Exploring an antibody interface with YbeY

The starting design was an antibody Fv modelled against helices and loops of endoribonuclease YbeY from the Parcubacteria group. Every structure and outcome here was predicted, and no binding measurements were involved.

Target sequence: MIGVNNFTRSKVNSVEMKRQILKILKILKITKYHYLDVVFVTPKKISELHKKYLDKSGPTTVISVESGKSFRVGNSSGLGEIYLCPAEIKKSGLPNEYFLIHAILHLVGFDHKTEKQASKMLAKEKEICANIGI

Starting design, numbered sequentially along each chain: VH: QVQLVESGGGVVKPGGSLRVSCVVSGFIHFGDYNHWVRQAPGKGLEWVSSIYVIDGYINYAESVKGRFTISRDNAKNSLYLQMNSLRAEDTAVYYCARDNTELEPPFPLDPWGQGTLVTVSS VL: QAVVTQPPSVSGAPGQRVIISCTGSGSVIGDDNSVHWYQQLPGTAPKLLIYGDDERLSGVPDRFSGSKSGTSASLAITGLQAEDEADYYCQSSADNGNLVFGGGTKLTVL

Predicted structure:
């Protein structure tokens, strides 16, 4: 149901990451979902995914893919895939958990395209960070 | 104190290209957008483009879509604007600006850089 | 294309009150949008004065105030001083997240 896979040379504690994911989902009151796969990838791989999913060039820190886009089945909140690039994230000076929280919120329907959306998403990001101690 | 410093302005012929840069001091936060805003000589402020620092989400003004590309280098905490197919109407002082995430959302632009002049002239 | 309109100029004598208006459609100025105000002295970058419709940035004199009603926002300057002579811009956001600046208002102190 929750997977954490690391295809990089960066050290990732997958047991701790799964624990953090479960805590985040509990805060969001997400009790029913199909899957969430968090995959750590290289800059080369995330560049390929960036082009594939977003039609953009070059590496990025995080890509989220909703489960519904791949299968077009029913309502959202089945979550999906999150691809994290630790090498790009390291450049930001922020921990992987910042980008994980951000990506999970996108998968559950938050956004930041309008002022109202951005305010709601930011408040939730701050709440989650406070609760998990980052 | 957060500071923004632009560079890379200059004179270029119509149809040419130029890249302007901005060094953005301070730490990255949730809600952090970086922006390019330009001002033609004797004219008002015109928003050009924004990038959301966390996930790279980008908006462009319609007047620059397809010609301009905004990007960031997070290791250098630097913002870029690649300007291609330049026209005379692109002549302006180009300011970088950052959302002030220490205030209440929706965030205003604070601070601004000093600006860098781009002149498109034959 | 979202548009926000300001008067091109306003003027006042020292000590007087002036109001600079900022108007648009409900999609750019309304209940779901915030208006920010910037001052630009000649030859300098803009600087923030008022954010979130009516909040003064720390260090801005209390003779500057902002308000919003319906599809209109206003910057009021009381006790007008010579150093207030500048260009003033309002800024909002469109529904697509694009930033929208007013055309600017030149304030002349007589």
């Amino acid at each position: 149901m929750i997977g954490v896979n690391n295809f990089t040379r960066s050290k990732v504690n997958s047991v701790e990451m799964k624990r953090q994911i479960l805590k985040i989902l509990k805060i969001l009151k997400i009790t029913k979902y199909h899957y969430l796969d968090v995959v750590f990838v290289t800059p080369k791989k995330i560049s390929e995914l960036h082009k594939k999913y977003l039609d953009k060039s070059g590496p990025t820190t995080v890509i989220s893919v909703e489960s519904g886009k791949s299968f077009r089945v029913g309502n959202s909140s089945g979550l999906g895939e999150i691809y994290l690039c630790p090498a790009e994230i390291k450049k930001s000076g922020l921990p992987n958990e910042y980008f994980l929280i951000h990506a999970i919120l996108h998968l559950v329907g938050f956004d930041h395209k309008t002022e109202k959306q951005a305010s709601k998403m930011l408040a939730k990001e701050k709440e989650i960070c406070a609760n998990i101690g980052i | 104190q957060v500071q923004l410093v632009e560079s890379g302005g200059g004179v270029v012929k119509p149809g040419g290209s130029l890249r302007v840069s901005c060094v953005v001091s301070g730490f990255i936060h949730f809600g952090d957008y970086n922006h390019w805003v330009r001002q033609a000589p004797g004219k008002g402020l015109e928003w050009v483009s924004s990038i959301y620092v966390i996930d790279g989400y980008i908006n462009y003004a319609e007047s620059v879509k397809g010609r301009f590309t905004i990007s960031r280098d997070n290791a250098k905490n630097s913002l870029y604007l690649q300007m291609n197919s330049l026209r005379a109407e692109d002549t302006a002082v180009y300011y970088c600006a950052r959302d002030n995430t220490e205030l209440e959302p929706p965030f205003p632009l604070d601070p601004w850089g000093q600006g860098t002049l781009v002149t498109v002239s034959s | 294309q979202a548009v926000v309109t300001q008067p091109p100029s306003v003027s006042g004598a020292p000590g007087q009150r002036v109001i600079i208006s900022c108007t648009g459609s409900g999609s750019v100025i309304g209940d779901d949008n915030s208006v920010h105000w910037y001052q630009q002295l000649p030859g300098t970058a803009p600087k923030l004065l008022i954010y979130g419709d009516d909040e003064r940035l720390s260090g801005v004199p209390d003779r500057f105030s902002g308000s919003k009603s319906g599809t209109s926002a206003s910057l009021a300057i009381t006790g007008l001083q010579a150093e207030d002579e500048a260009d003033y811009y309002c800024q909002s956001s469109a529904d697509n997240g694009n930033l929208v600046f007013g055309g600017g208002t030149k304030l002349t102190v007589l």

Heavy-chain Y33, Y52, I54, D55 and Y57 gathered around target histidines H102, H106 and H112. Heavy-chain F30 lay against target Y98, and heavy-chain F107 against target L122. The light chain reached target K113 and E115.

For the first candidate, with heavy-chain Y52R and F107L, predicted binding strength shrank sharply. Y52 had rested on target H102 and H112, and F107 on target L122, but the candidate had no reliable pose. Removing both rings probably cost packing, although their effects could not be separated.

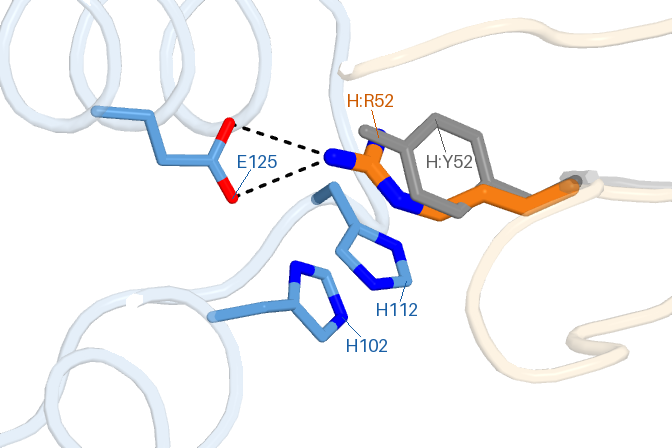
Heavy-chain Y52R near target H102, H112 and E125, with the old side chain gray, the new one orange and target residues blue. These views use one predicted model apiece and draw its polar contacts as dashes; the text follows the consensus of the predictions, so the two can differ.

The candidate with light-chain S93I and D95R was a much weaker predicted binder than the working design. S93 had hydrogen-bonded to target E115, while D95 only grazed target T114. No dependable pose emerged. The lost hydroxyl, the reversed charge or both could have been responsible.

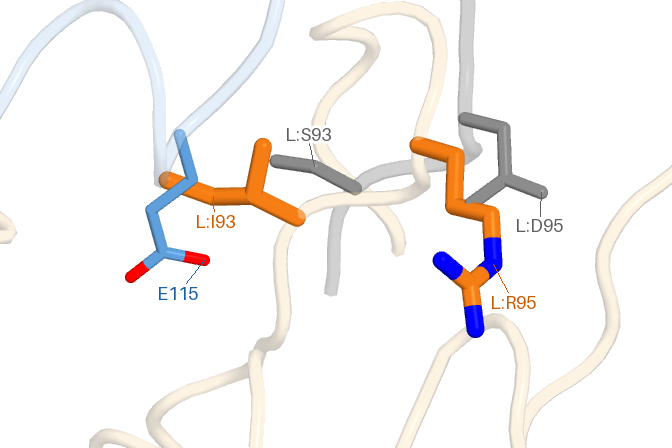
Light-chain S93I and D95R with target E115.

Taken together, heavy-chain F30M and light-chain S34R were expected to tighten binding. M30 kept the contact with target Y98 and traded target E125 and C129 for K126, while R34 kept a backbone hydrogen bond to target E115. Flexible methionine may have fitted this helical surface better, although contacts with target L94, L122 and K113 were lost elsewhere and neither change was tested alone. Both entered the working design.

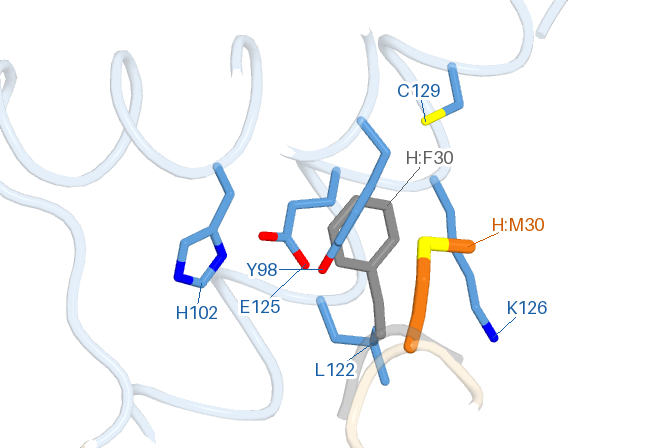
Heavy-chain F30M among target Y98, H102, L122, E125, K126 and C129.

Next, light-chain D95Y and N96Q were examined, and modelled binding was greatly diminished. The original residues had only brushed target T114 and K113, and the candidate could not be placed with confidence. Such faint contacts did not explain so large a loss.

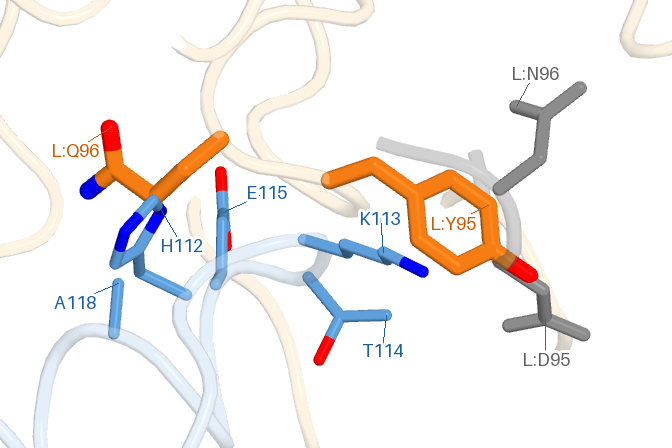
Light-chain D95Y and N96Q, laid onto the earlier pose, near target K113, T114 and E115.

With heavy-chain Y52H, computed binding strength fell steeply. Tyrosine had spanned target H102 and H112, whereas histidine reached only H112. The smaller, more polar ring apparently could not cover both.

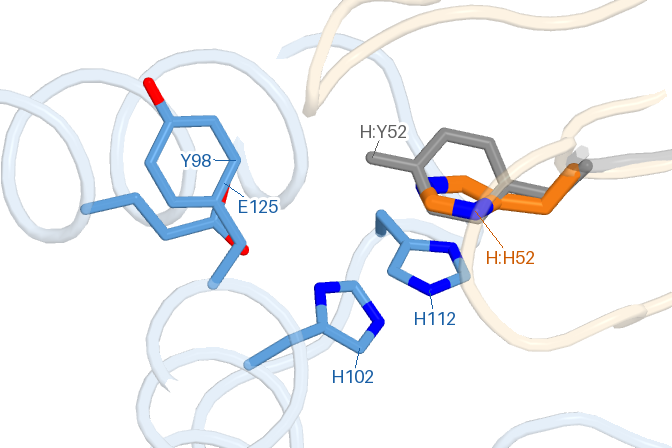
Heavy-chain Y52H with target Y98, H102, H112 and E125.

The candidate carrying heavy-chain Y33W was a stronger predicted binder than the working design. Tyrosine had hydrogen-bonded to the backbone of target H112, while tryptophan made only glancing contact with that residue. Its larger ring offered more surface to bury, but the contacts did not account for the gain. The change was carried forward.

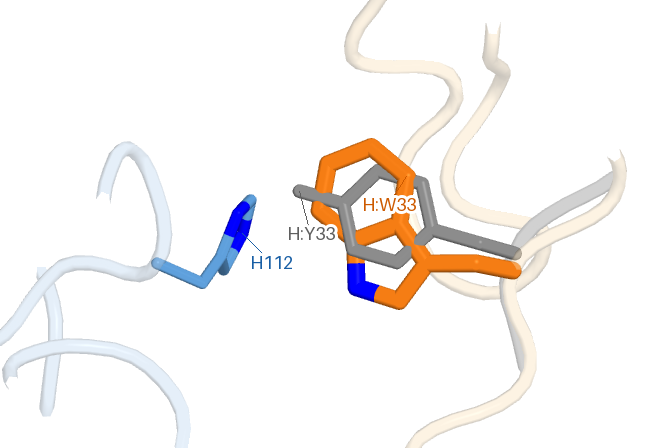
Heavy-chain Y33W beside target H112.

Taken alone, light-chain R34S was expected to make binding tighter. The restored serine kept the backbone hydrogen bond to target E115 and added one from its hydroxyl, a good partner for a carboxylate. Heavy-chain W33 also settled against target H112, although light-chain S93 let go of E115. This suggested that methionine, rather than arginine, had supplied the earlier paired gain. The working design kept the serine, along with heavy-chain M30 and W33.

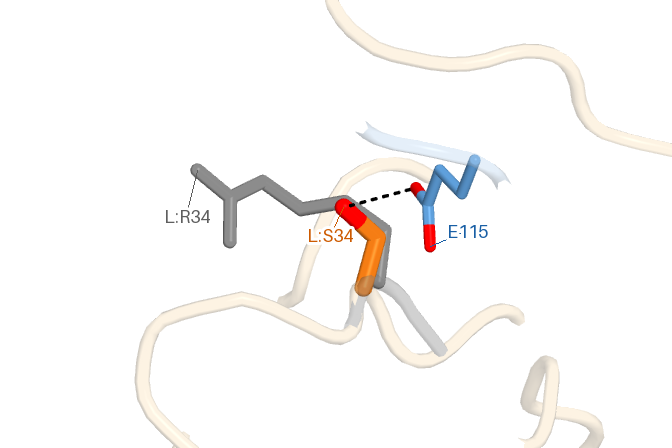
Light-chain R34S beside target E115.

When heavy-chain D55T was examined, predicted binding was severely diminished. Aspartate had hydrogen-bonded to target H102, H106 and H112, and the threonine candidate lacked a trustworthy pose. A neutral, branched side chain with one hydroxyl probably could not replace a carboxylate among these histidines.

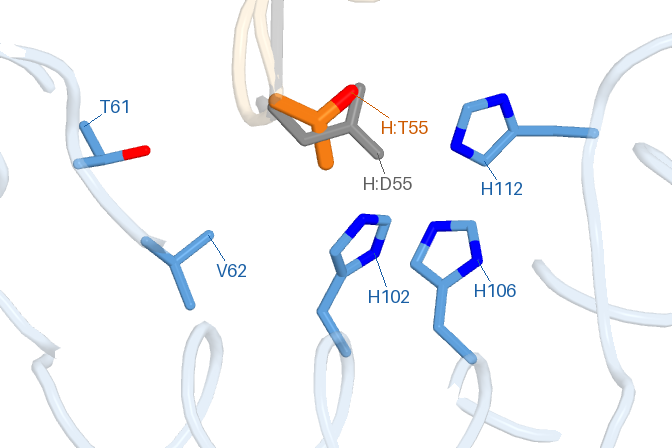
Heavy-chain D55T, laid onto the earlier pose, near target H102, H106 and H112.

For the heavy-chain M30T candidate, modelled binding strength dropped sharply. Threonine still touched target Y98 but no longer K126, and heavy-chain W33 lost its packing against target H112. The shorter, more polar side chain seemed unable to bridge the two helices as methionine had.

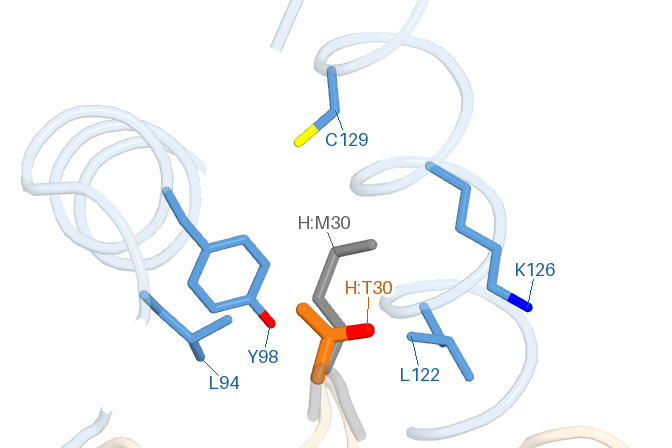
Heavy-chain M30T among target L94, Y98, L122, K126 and C129.

The antibody with heavy-chain Y57Q was a far weaker predicted binder than the working design. Tyrosine had lain across target H112 and K113. Glutamine stayed against H112 and even hydrogen-bonded to it, but lost K113, and heavy-chain W33 slipped off H112. The new bond apparently did not make up for a broad aromatic face.

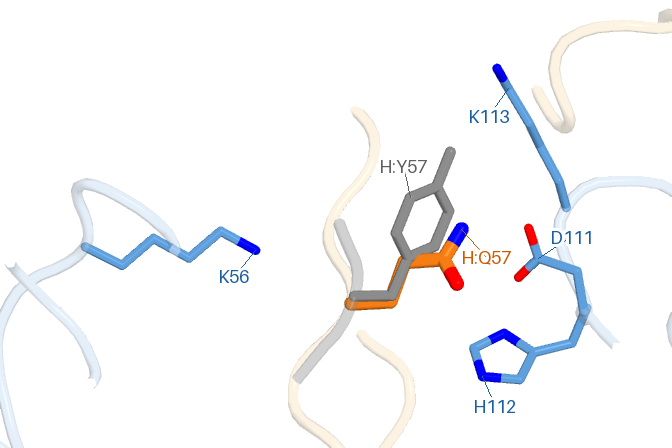
Heavy-chain Y57Q with target K56, D111, H112 and K113.

On its own, heavy-chain W33N was expected to loosen binding. Tryptophan had rested on target H112, whereas the small, polar asparagine found no lasting contact. Light-chain S93 and G97 regained hydrogen bonds to target E115 and K113, respectively, but these seemingly did not repay the missing ring.

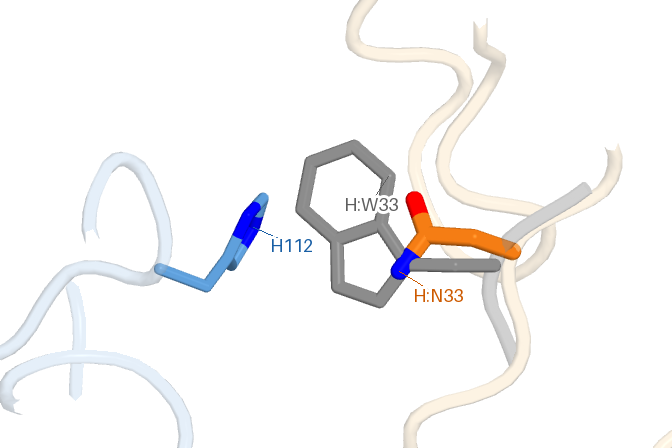
Heavy-chain W33N beside target H112.

Heavy-chain Y52G was examined next, and it greatly reduced computed binding. Glycine left no side chain to cover target H102 and H112, and no reliable pose was found. As with histidine at this position, lost coverage was a likely cause, perhaps compounded here by a more flexible loop.

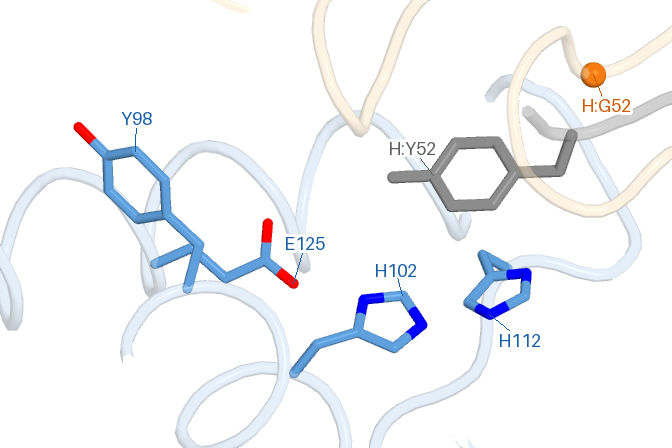
Heavy-chain Y52G with target Y98, H102, H112 and E125.

For the heavy-chain I58F candidate, predicted binding strength stayed about the same. Phenylalanine leaned on target K56, which isoleucine had scarcely reached, but heavy-chain Y52 lost contact with target H102. The two effects may have cancelled, and the working design retained isoleucine.

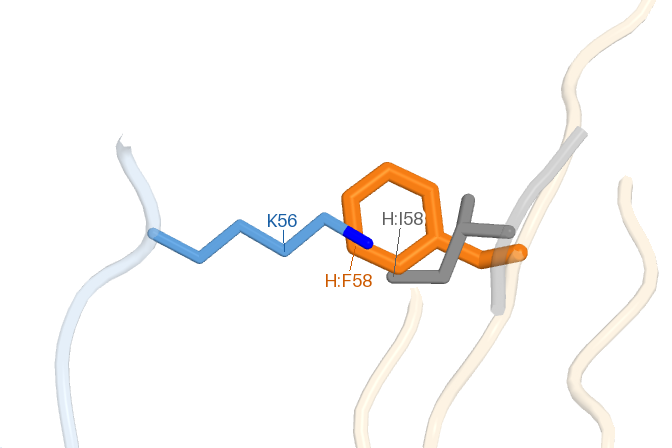
Heavy-chain I58F beside target K56.

The candidate with heavy-chain G56Y was modelled as a much weaker binder than the working design. Glycine had just skimmed target K56, and the candidate's placement was uncertain. A bulky ring may have crowded the target or distorted the loop carrying neighbouring heavy-chain D55 and Y57, since glycine allows backbone shapes that other residues resist.

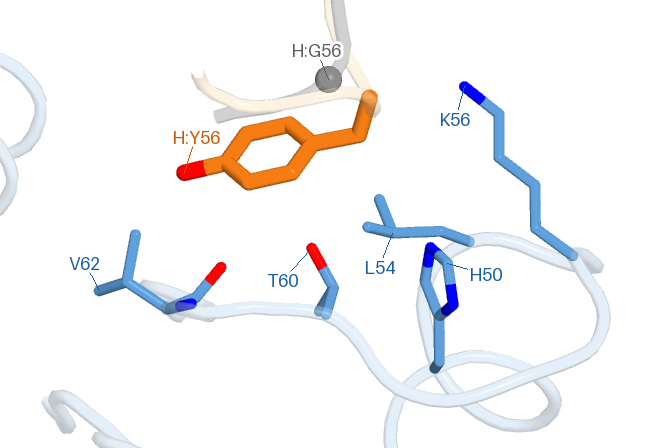
Heavy-chain G56Y, laid onto the earlier pose, near target H50, L54, K56, T60 and V62.

By itself, heavy-chain F107G was expected to make binding far looser. Phenylalanine had covered target A118, S119 and L122, and glycine held no steady contact. Heavy-chain P106 picked up target S119, but heavy-chain I28 and N74 lost target S92 and K91. The ring therefore seemed both to cover a largely nonpolar helical patch and to steady the wider interface.

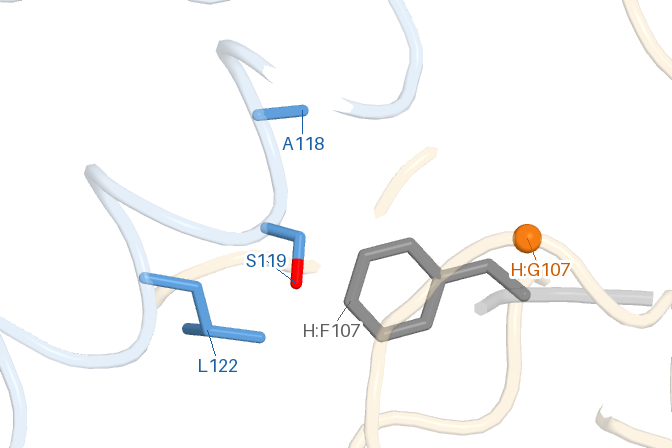
Heavy-chain F107G with target A118, S119 and L122.

Heavy-chain M30F and W33F were examined together, and predicted binding was greatly diminished. F30 kept target Y98 and returned to target E125 and C129 at the expense of K126, while F33 hardly reached target H112. Elsewhere, heavy-chain I28 regained target L94 and light-chain S93 regained target E115, but heavy-chain I54 lost Y98. The result was consistent with a preference for methionine and tryptophan, without showing which mattered more.

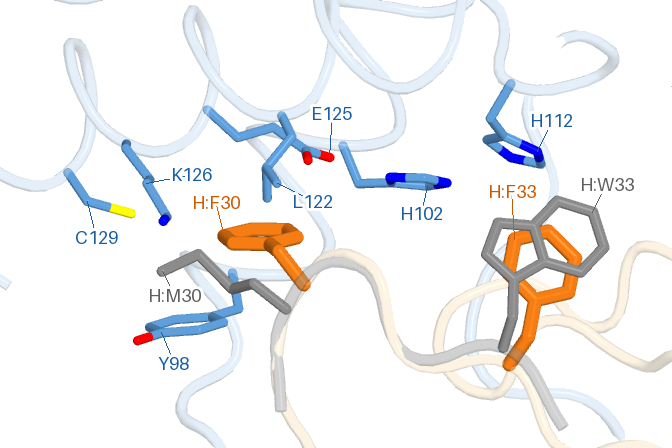
Heavy-chain M30F and W33F among target Y98, H112, E125, K126 and C129.

The best design overall differed from the start only by heavy-chain F30M and Y33W. It was predicted to bind far better, with a confidently modelled interface.

Final design: VH: QVQLVESGGGVVKPGGSLRVSCVVSGFIHMGDWNHWVRQAPGKGLEWVSSIYVIDGYINYAESVKGRFTISRDNAKNSLYLQMNSLRAEDTAVYYCARDNTELEPPFPLDPWGQGTLVTVSS VL: QAVVTQPPSVSGAPGQRVIISCTGSGSVIGDDNSVHWYQQLPGTAPKLLIYGDDERLSGVPDRFSGSKSGTSASLAITGLQAEDEADYYCQSSADNGNLVFGGGTKLTVL

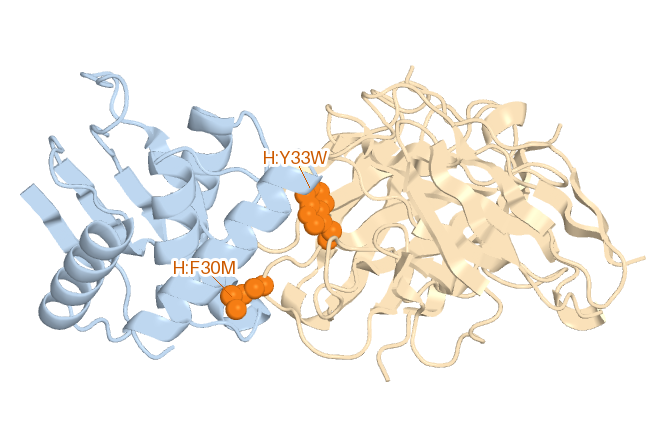
The whole final complex, with the target pale blue, the antibody pale orange and the side chains of heavy-chain F30M and Y33W as orange spheres.

The predictions favored an interface centered on target H102, H106 and H112, with a carboxylate at heavy-chain D55 and large aromatic side chains at heavy-chain W33, Y52 and Y57. Around that center, they favored a long, flexible, nonpolar heavy-chain M30 between target Y98 and K126, an aromatic heavy-chain F107 against target A118, S119 and L122, and a small hydroxyl-bearing light-chain S34 at target E115. Heavy-chain position 58 accepted either isoleucine or phenylalanine. The predictions argued against shrinking the interface aromatics, shortening heavy-chain M30, removing the heavy-chain D55 carboxylate or adding bulk at heavy-chain G56, and against both paired changes tried within light-chain positions 93 to 96.